Side-chain requirements of a nanobody interface on a DUF4253 domain

A phenylalanine, set in a helix among small alanines, is the most distinctive residue of the site considered here. It belongs to the target, a DUF4253 domain-containing protein from Actinomycetes, and the binder is a nanobody (VHH) of 113 residues.

Target sequence: MGWQGPVNHHPPSPLSAMLRSWEDRFGVRVVRVGFDTLDVSVAAPPVTEEHALHVAAEHFAFCPDNVQQGPETLREYAKAIQGGNSWSFWWD

Starting nanobody: QVQLQESGGGLVQPGGSLRLSCAASGTDFPSLVLGWYRQAPGKERELVASITSGGITNYAESVEGRFTISRDNVKNTLYLQMNSLKPEDTAMYYCRDFLDNSWGQGTQVTVSS

Predicted structure:
């Protein structure tokens, strides 16, 4: 078993499915797992605005706190991940 | 800019059901990420349920199993089916578009015997 031990040991099924899908589509790999955070690298990020908006909606489903906190719209969030090689998630 | 209009609120007895609708116009509805919020008197507005463009849903713990969020991309309408209603569900219910933070004007739900 790789370092995915905590995720594999007690994975929430929808979260594990999303990470697997991102690995297949974007070359996502887990870089760091914190107490209430997750950092991943992204080899092939969405590069168009339309694609980034769809991915931002998936981020919302995966970790709503990344979008719900503060004044940022999901459209602004999408711009921040467009072409980006790193995603960070924080659950409150 | 999306325009959102809620409807379907009303007075219902405990244990009853209501279906709220939120009609959307002025945008590409299938791409929206949408949710229902509620605000009870003297309380802060809280998220009740959300649904992504891909159909992935989330629910507040207090309503899970009783409420169902859904969307009809042909009619450009968001729904909230509310079953087994309780007095604590009494609130003004709002729909929200997360892409640009647009809100409807709300529809009142009152659960009282």
């Amino acid at each position: 078993m790789g370092w995915q031990g905590p995720v594999n040991h007690h994975p929430p099924s929808p979260l594990s499915a999303m990470l697997r899908s991102w690995e297949d589509r974007f070359g996502v790999r887990v870089v760091r797992v914190g107490f209430d955070t997750l950092d991943v690298s992204v080899a092939a990020p969405p590069v168009t605005e339309e694609h980034a908006l769809h991915v931002a909606a998936e981020h919302f489903a995966f970790c709503p706190d990344n979008v719900q906190q503060g004044p940022e719209t999901l459209r602004e969030y999408a711009k921040a991940i467009q072409g980006g090689n790193s995603w960070s998630f924080w659950w409150d | 800019q999306v325009q959102l209009q809620e409807s379907g609120g009303g007075l219902v007895q405990p244990g009853g059901s209501l279906r709220l609708s939120c009609a959307a116009s002025g945008t590409d509805f299938p791409s929206l990420v949408l949710g229902w919020y509620r605000q009870a008197p003297g309380k802060e507005r809280e998220l009740v349920a959300s649904i992504t463009s891909g159909g992935i849903t989330n629910y507040a713990e207090s309503v899970e199993g009783r409420f169902t969020i859904s969307r009809d991309n042909v009619k450009n309408t968001l729904y909230l089916q509310m079953n087994s209603l309780k007095p604590e569900d009494t609130a003004m219910y709002y729909c929200r578009d997360f892409l640009d933070n647009s809100w409807g004007q709300g529809t009142q739900v009152t659960v009282s015997s």

All structures and effects on binding are computed rather than measured, and reflect how a structure prediction model judges the interface. Residues are numbered sequentially along each chain, without an antibody numbering scheme. Each step mutates the parent, meaning the best nanobody so far.

Step 1. The mutation V33->Y enlarges a CDR1 valine that rests against target residues A57, F60 and L74. In this variant, the interaction with the target is predicted to weaken, and the parent is kept. No reliable binding pose emerges, possibly because a phenol ring cannot fit the space that the valine occupies.

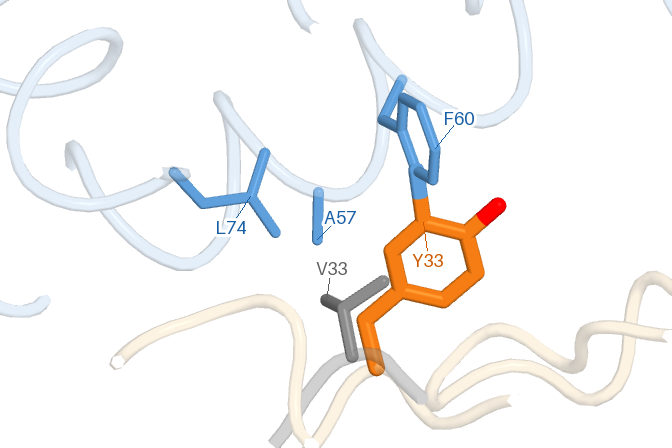
Binder mutation V33->Y, with the old side chain in gray, the new one in orange, and target residues A57, F60 and L74 in blue. The close-ups each come from a single predicted structure, whose polar contacts are dashed; some don't hold up in repeat predictions, and the text doesn't count them.

Step 2. V33->A shortens the same valine, which lies on target A57, F60 and L74. This binder is expected to hold the target less avidly than the parent and is set aside. Its placement is also uncertain. Since both a larger and a smaller residue fare worse, this hydrophobic patch probably selects for size.

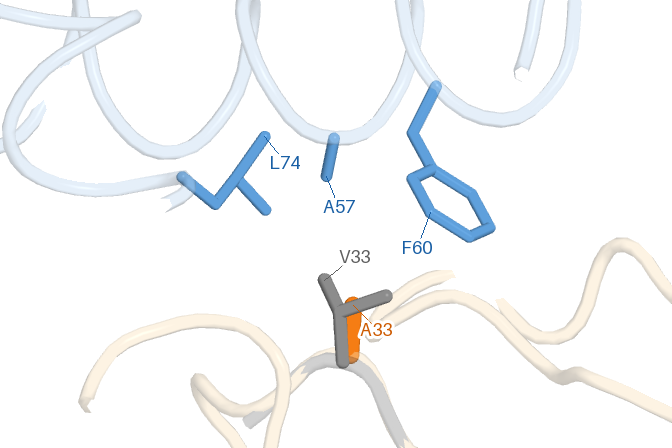
V33->A laid onto the parent's pose, beside target A57, F60 and L74.

Step 3. S50->I/F98->W alters a CDR2 serine and a CDR3 phenylalanine that both touch target F60; the main chain of F98 also hydrogen-bonds to that of target L74. Upon these mutations, the complex is predicted to form less readily, and neither is retained. The variant cannot be placed with confidence. The branched isoleucine or the bulky indole may fit poorly around F60, but their effects cannot be separated.

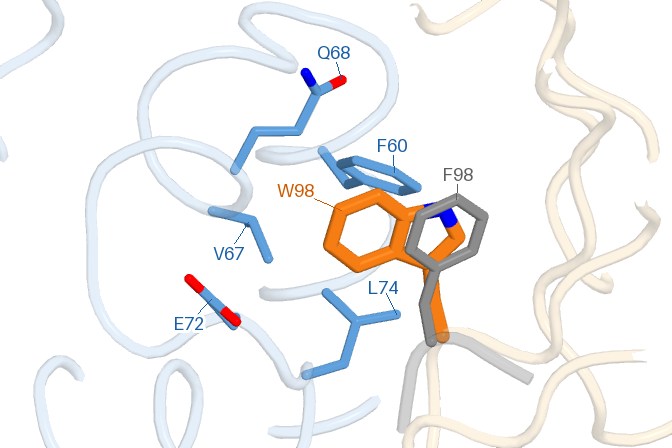
F98->W among target F60, V67, Q68, E72 and L74.

Step 4. S50->W/F98->Y changes the same two neighbours of target F60. In this variant, the modelled interaction is strengthened, and it becomes the parent. Binder W50 lies against target F60 and A61, while Y98 contacts target F60, Q68 and L74 and keeps the main-chain bond. Binder L99 loses a backbone hydrogen bond to target T73. Broader aromatic packing around F60 plausibly outweighs that loss, although neither mutation can be credited alone.

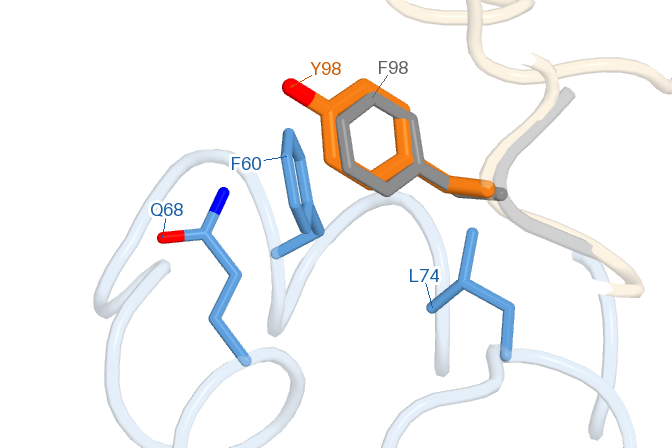
F98->Y beside target F60, Q68 and L74.

Step 5. N101->T replaces a CDR3 asparagine that leans on the target's loop residue T73. The resulting binder is predicted to bind far less avidly than the parent, so the asparagine stays. No dependable pose is available to explain so large an effect. Threonine branches close to the backbone and might disturb the shape of CDR3.

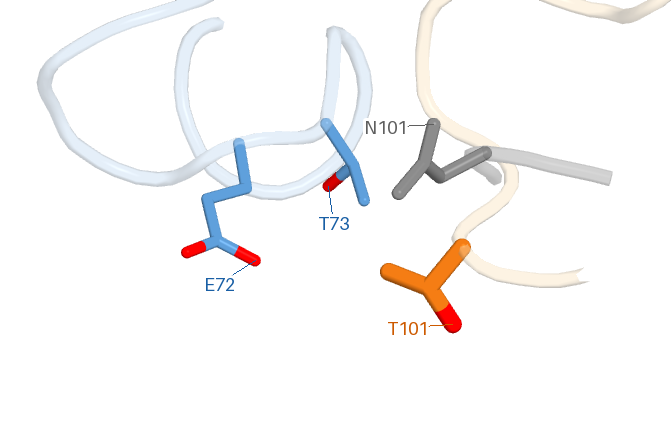
N101->T laid onto the parent's pose, near target E72 and T73.

Step 6. W50->V/L99->D replaces the tryptophan on target F60 and A61, together with a CDR3 leucine that meets target L74 and R75 through packing and main-chain hydrogen bonds. Upon this pair of mutations, the complex is expected to form far less readily, and both are discarded. The model finds no convincing arrangement. Loss of aromatic surface, the cost of burying a carboxylate, or both could be responsible.

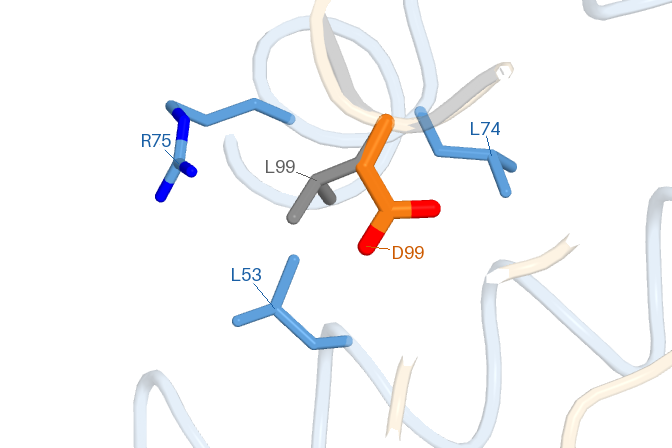
L99->D laid onto the parent's pose, with target L53, L74 and R75.

Step 7. D100->E lengthens the CDR3 aspartate that forms a salt bridge with target R75. In this variant, the predicted interaction is essentially preserved, and the parent stands. Glutamate makes the same salt bridge, which suggests that the flexible arginine accommodates either length of acid.

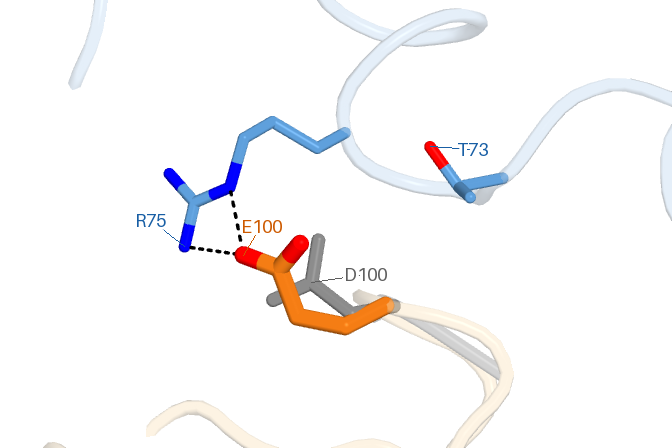
D100->E beside target T73 and R75.

Step 8. L32->Y changes a CDR1 leucine that has no consistent contact with the target. The binder with this mutation is expected to bind far more avidly than the parent, and replaces it. Y32 reaches target L53, H54 and L74, while binder L99 gives up its packing against L74. The longer, flat side chain probably helps by covering helical surface that the leucine leaves unused.

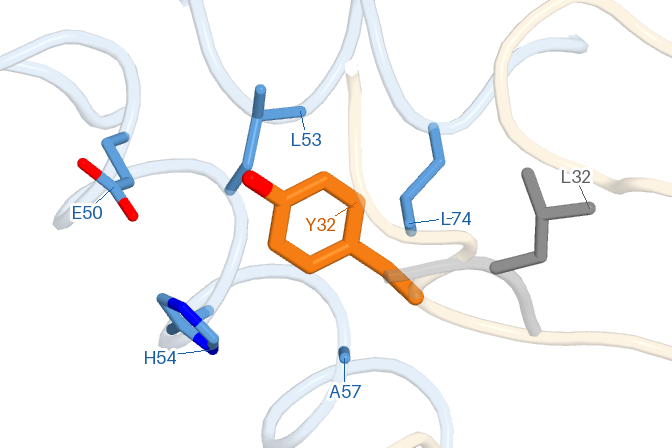
L32->Y with target E50, L53, H54, A57 and L74.

Step 9. F29->W enlarges a CDR1 phenylalanine that only grazes target E49 and R75. Upon this mutation, the modelled complex forms about as readily, and F29 is kept. The tryptophan settles against target E49, E50 and L53, yet the added contact brings no evident gain, perhaps because charged glutamates offer an indole little hydrophobic surface.

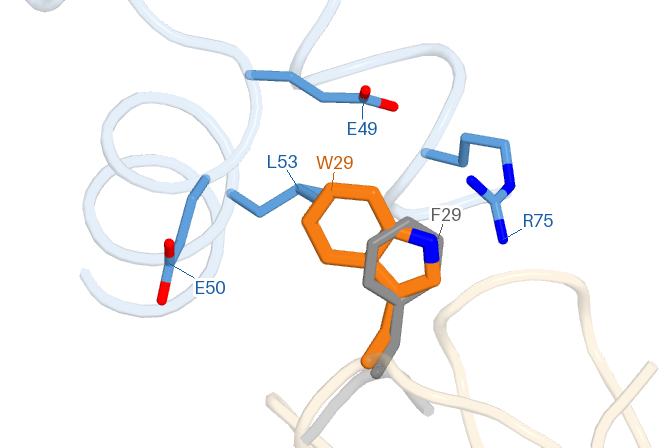
F29->W near target E49, E50, L53 and R75.

Step 10. F29->I puts an aliphatic side chain in place of the ring that brushes target E49 and R75. In this variant, the computed interaction is about the same, and the parent is unchanged. Isoleucine makes only glancing contact with R75, so position 29 appears peripheral, accepting hydrophobic residues of quite different sizes.

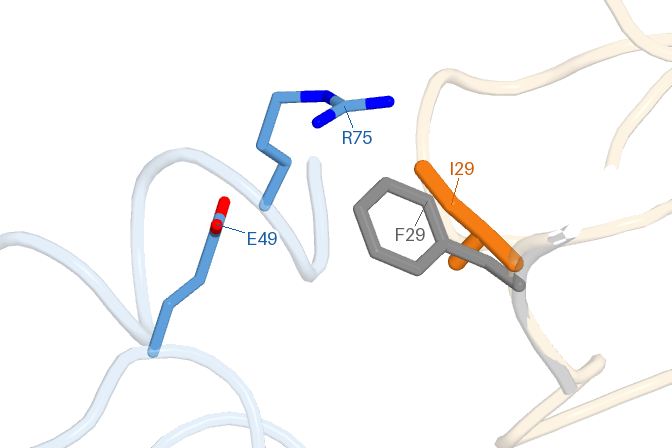
F29->I near target E49 and R75.

Step 11. W50->F reduces the aromatic group that covers target F60 and A61. This binder is predicted to bind about as avidly as the parent, which retains W50. Phenylalanine contacts target F60, A61 and P64, suggesting that a single ring suffices and that the indole nitrogen is dispensable.

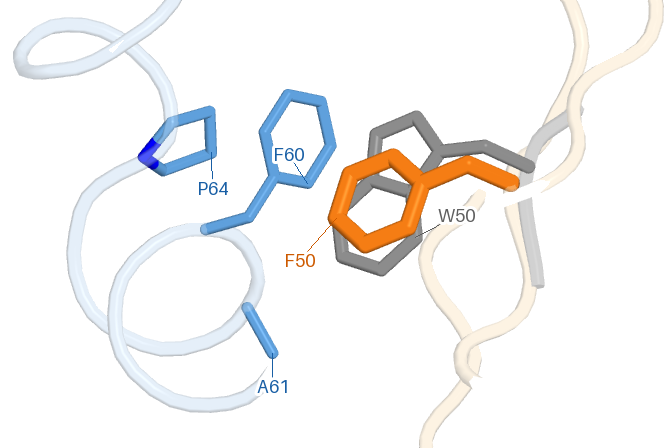
W50->F with target F60, A61 and P64.

Step 12. L99->F replaces the leucine that now lies against target L53 and R75 and pairs its backbone with those of target L74 and R75. Upon this mutation, the complex is predicted to form less readily, so the leucine remains. F99 keeps the same contacts, but its binder neighbours change: Y32 loses its packing on target L74, Y98 gains such packing, and D100 no longer rests against R75. The ring may be unsettling an already close fit.

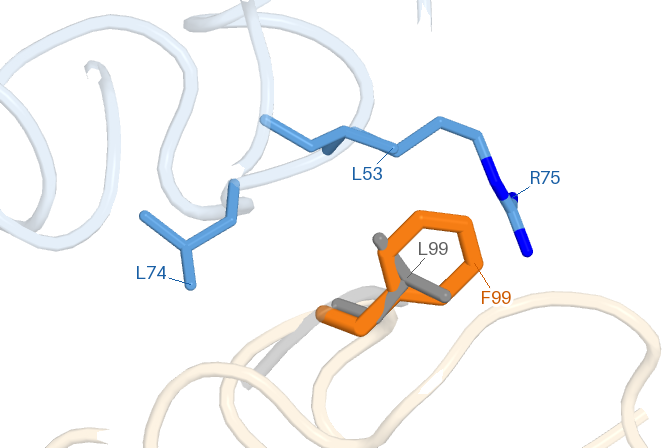
L99->F beside target L53, L74 and R75.

Step 13. I56->W enlarges a CDR2 isoleucine that touches target A61. In this variant, the interaction is predicted to strengthen, and the mutation is carried forward. W56 keeps A61 and extends to target P14 and M18, in another helical segment. Proline and methionine both pack well against aromatic faces, which likely explains the gain.

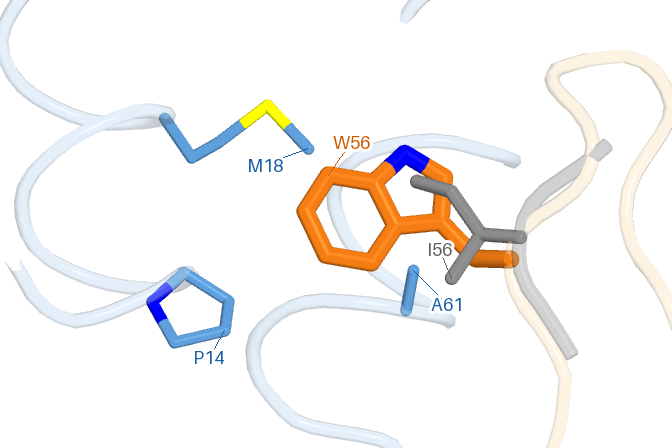
I56->W with target P14, M18 and A61.

Step 14. Y32->Q exchanges the ring lying on target L53, H54 and L74 for an amide. This binder is expected to bind far less avidly than the parent and is dropped. No trustworthy pose is obtained. Glutamine can still form hydrogen bonds, so the tyrosine's value probably lies in its broad, rigid ring.

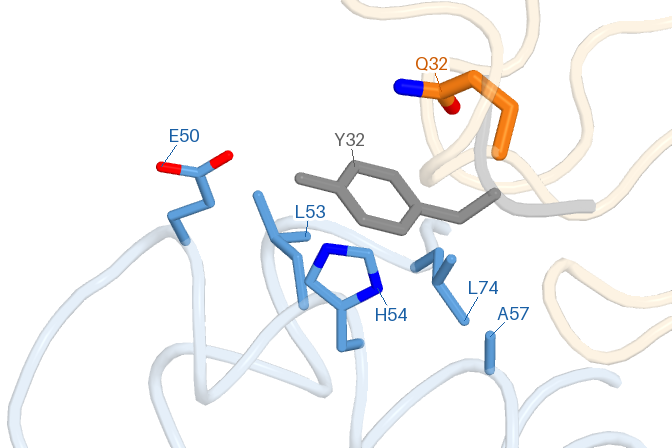
Y32->Q laid onto the parent's pose, with target E50, L53, H54, A57 and L74.

Step 15. Y32->L/T52->L restores leucine where tyrosine meets target L53, H54 and L74, and replaces a CDR2 threonine in faint contact with target A57, F60 and A61. Upon these mutations, the modelled complex forms less readily, and the parent is kept. L32 now touches target L53, H54 and A57, and L52 touches target F60 and A61; binder Y98 and N101 gain packing on target L74 and T73, respectively. These contacts do not explain the decline. Loss of the tyrosine would agree with step 8, but the effect of L52 is not isolated.

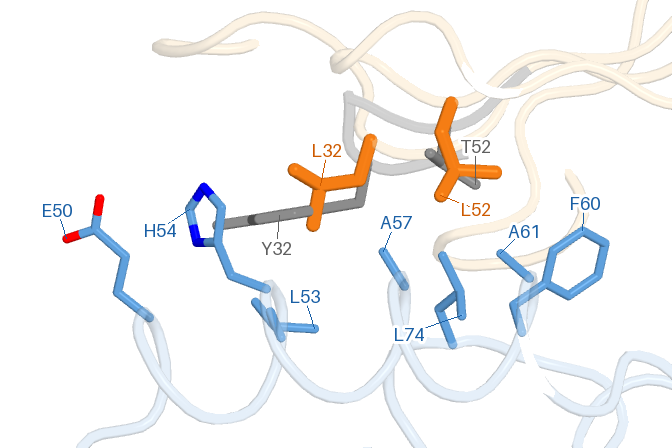
Y32->L/T52->L among target L53, H54, A57, F60, A61 and L74.

Step 16. D100->Y substitutes a neutral ring for the aspartate that lies along target R75 and pairs with its charge. In this variant, the predicted interaction is greatly weakened, and the aspartate is retained. Y100 only skims target T73 and R75. The salt bridge disappears, as do the main-chain bonds from binder L99 to target L74 and R75 and the bond from binder N101 to the backbone of target E72. Together with step 7, this suggests that the charge pair holds CDR3 in register.

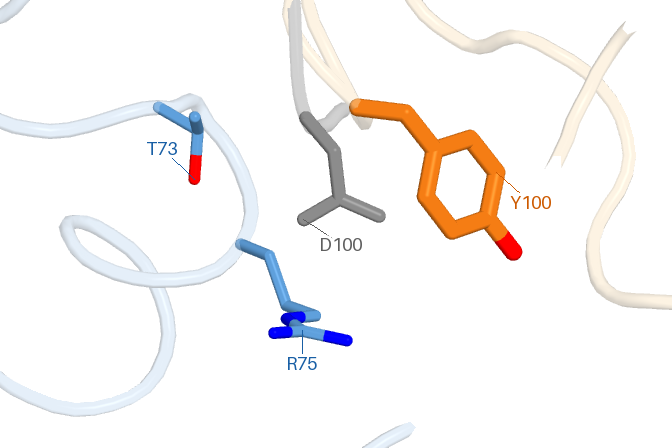
D100->Y beside target T73 and R75.

The best design overall carries L32->Y/S50->W/I56->W/F98->Y. It is predicted to bind far better than the starting nanobody, and its interface is modelled with confidence.

Final nanobody: QVQLQESGGGLVQPGGSLRLSCAASGTDFPSYVLGWYRQAPGKERELVAWITSGGWTNYAESVEGRFTISRDNVKNTLYLQMNSLKPEDTAMYYCRDYLDNSWGQGTQVTVSS

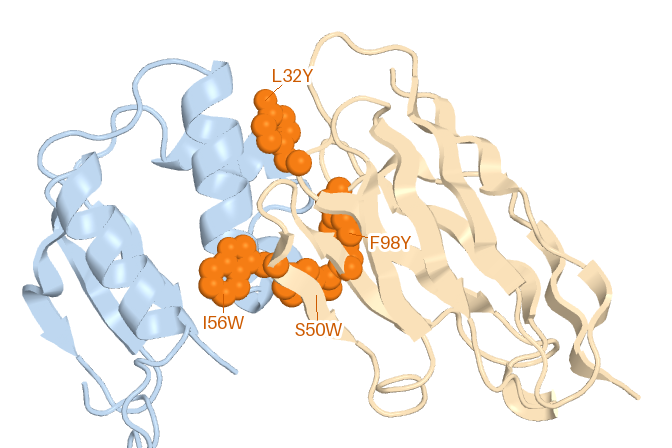
The whole final complex, with the target in pale blue, the binder in pale orange, and side chains that differ from the start as orange spheres.

The predictions favour a binder that covers the target's helices with aromatic side chains: tyrosine at 32 against target L53, H54 and L74, tryptophan at 56 against target P14, M18 and A61, and tryptophan or phenylalanine at 50, together with tyrosine at 98, around target F60. Among these rings, position 33 is best served by a compact valine. In CDR3, they favour leucine at 99 with its backbone bonded to target L74 and R75, either acid at 100 to pair with R75, and asparagine at 101 beside the backbone of target E72.

They disfavour alanine or tyrosine at binder position 33, loss of the ring at 32, phenylalanine at 99, tyrosine in place of the acid at 100, and threonine at 101. Isoleucine or valine at 50, tryptophan at 98, aspartate at 99 and leucine at 52 appear only in unfavourable pairs, so the case against each is weaker. Added bulk seems to help where it reaches uncovered, largely nonpolar surface, and offers no predicted gain at position 29 on the charged rim.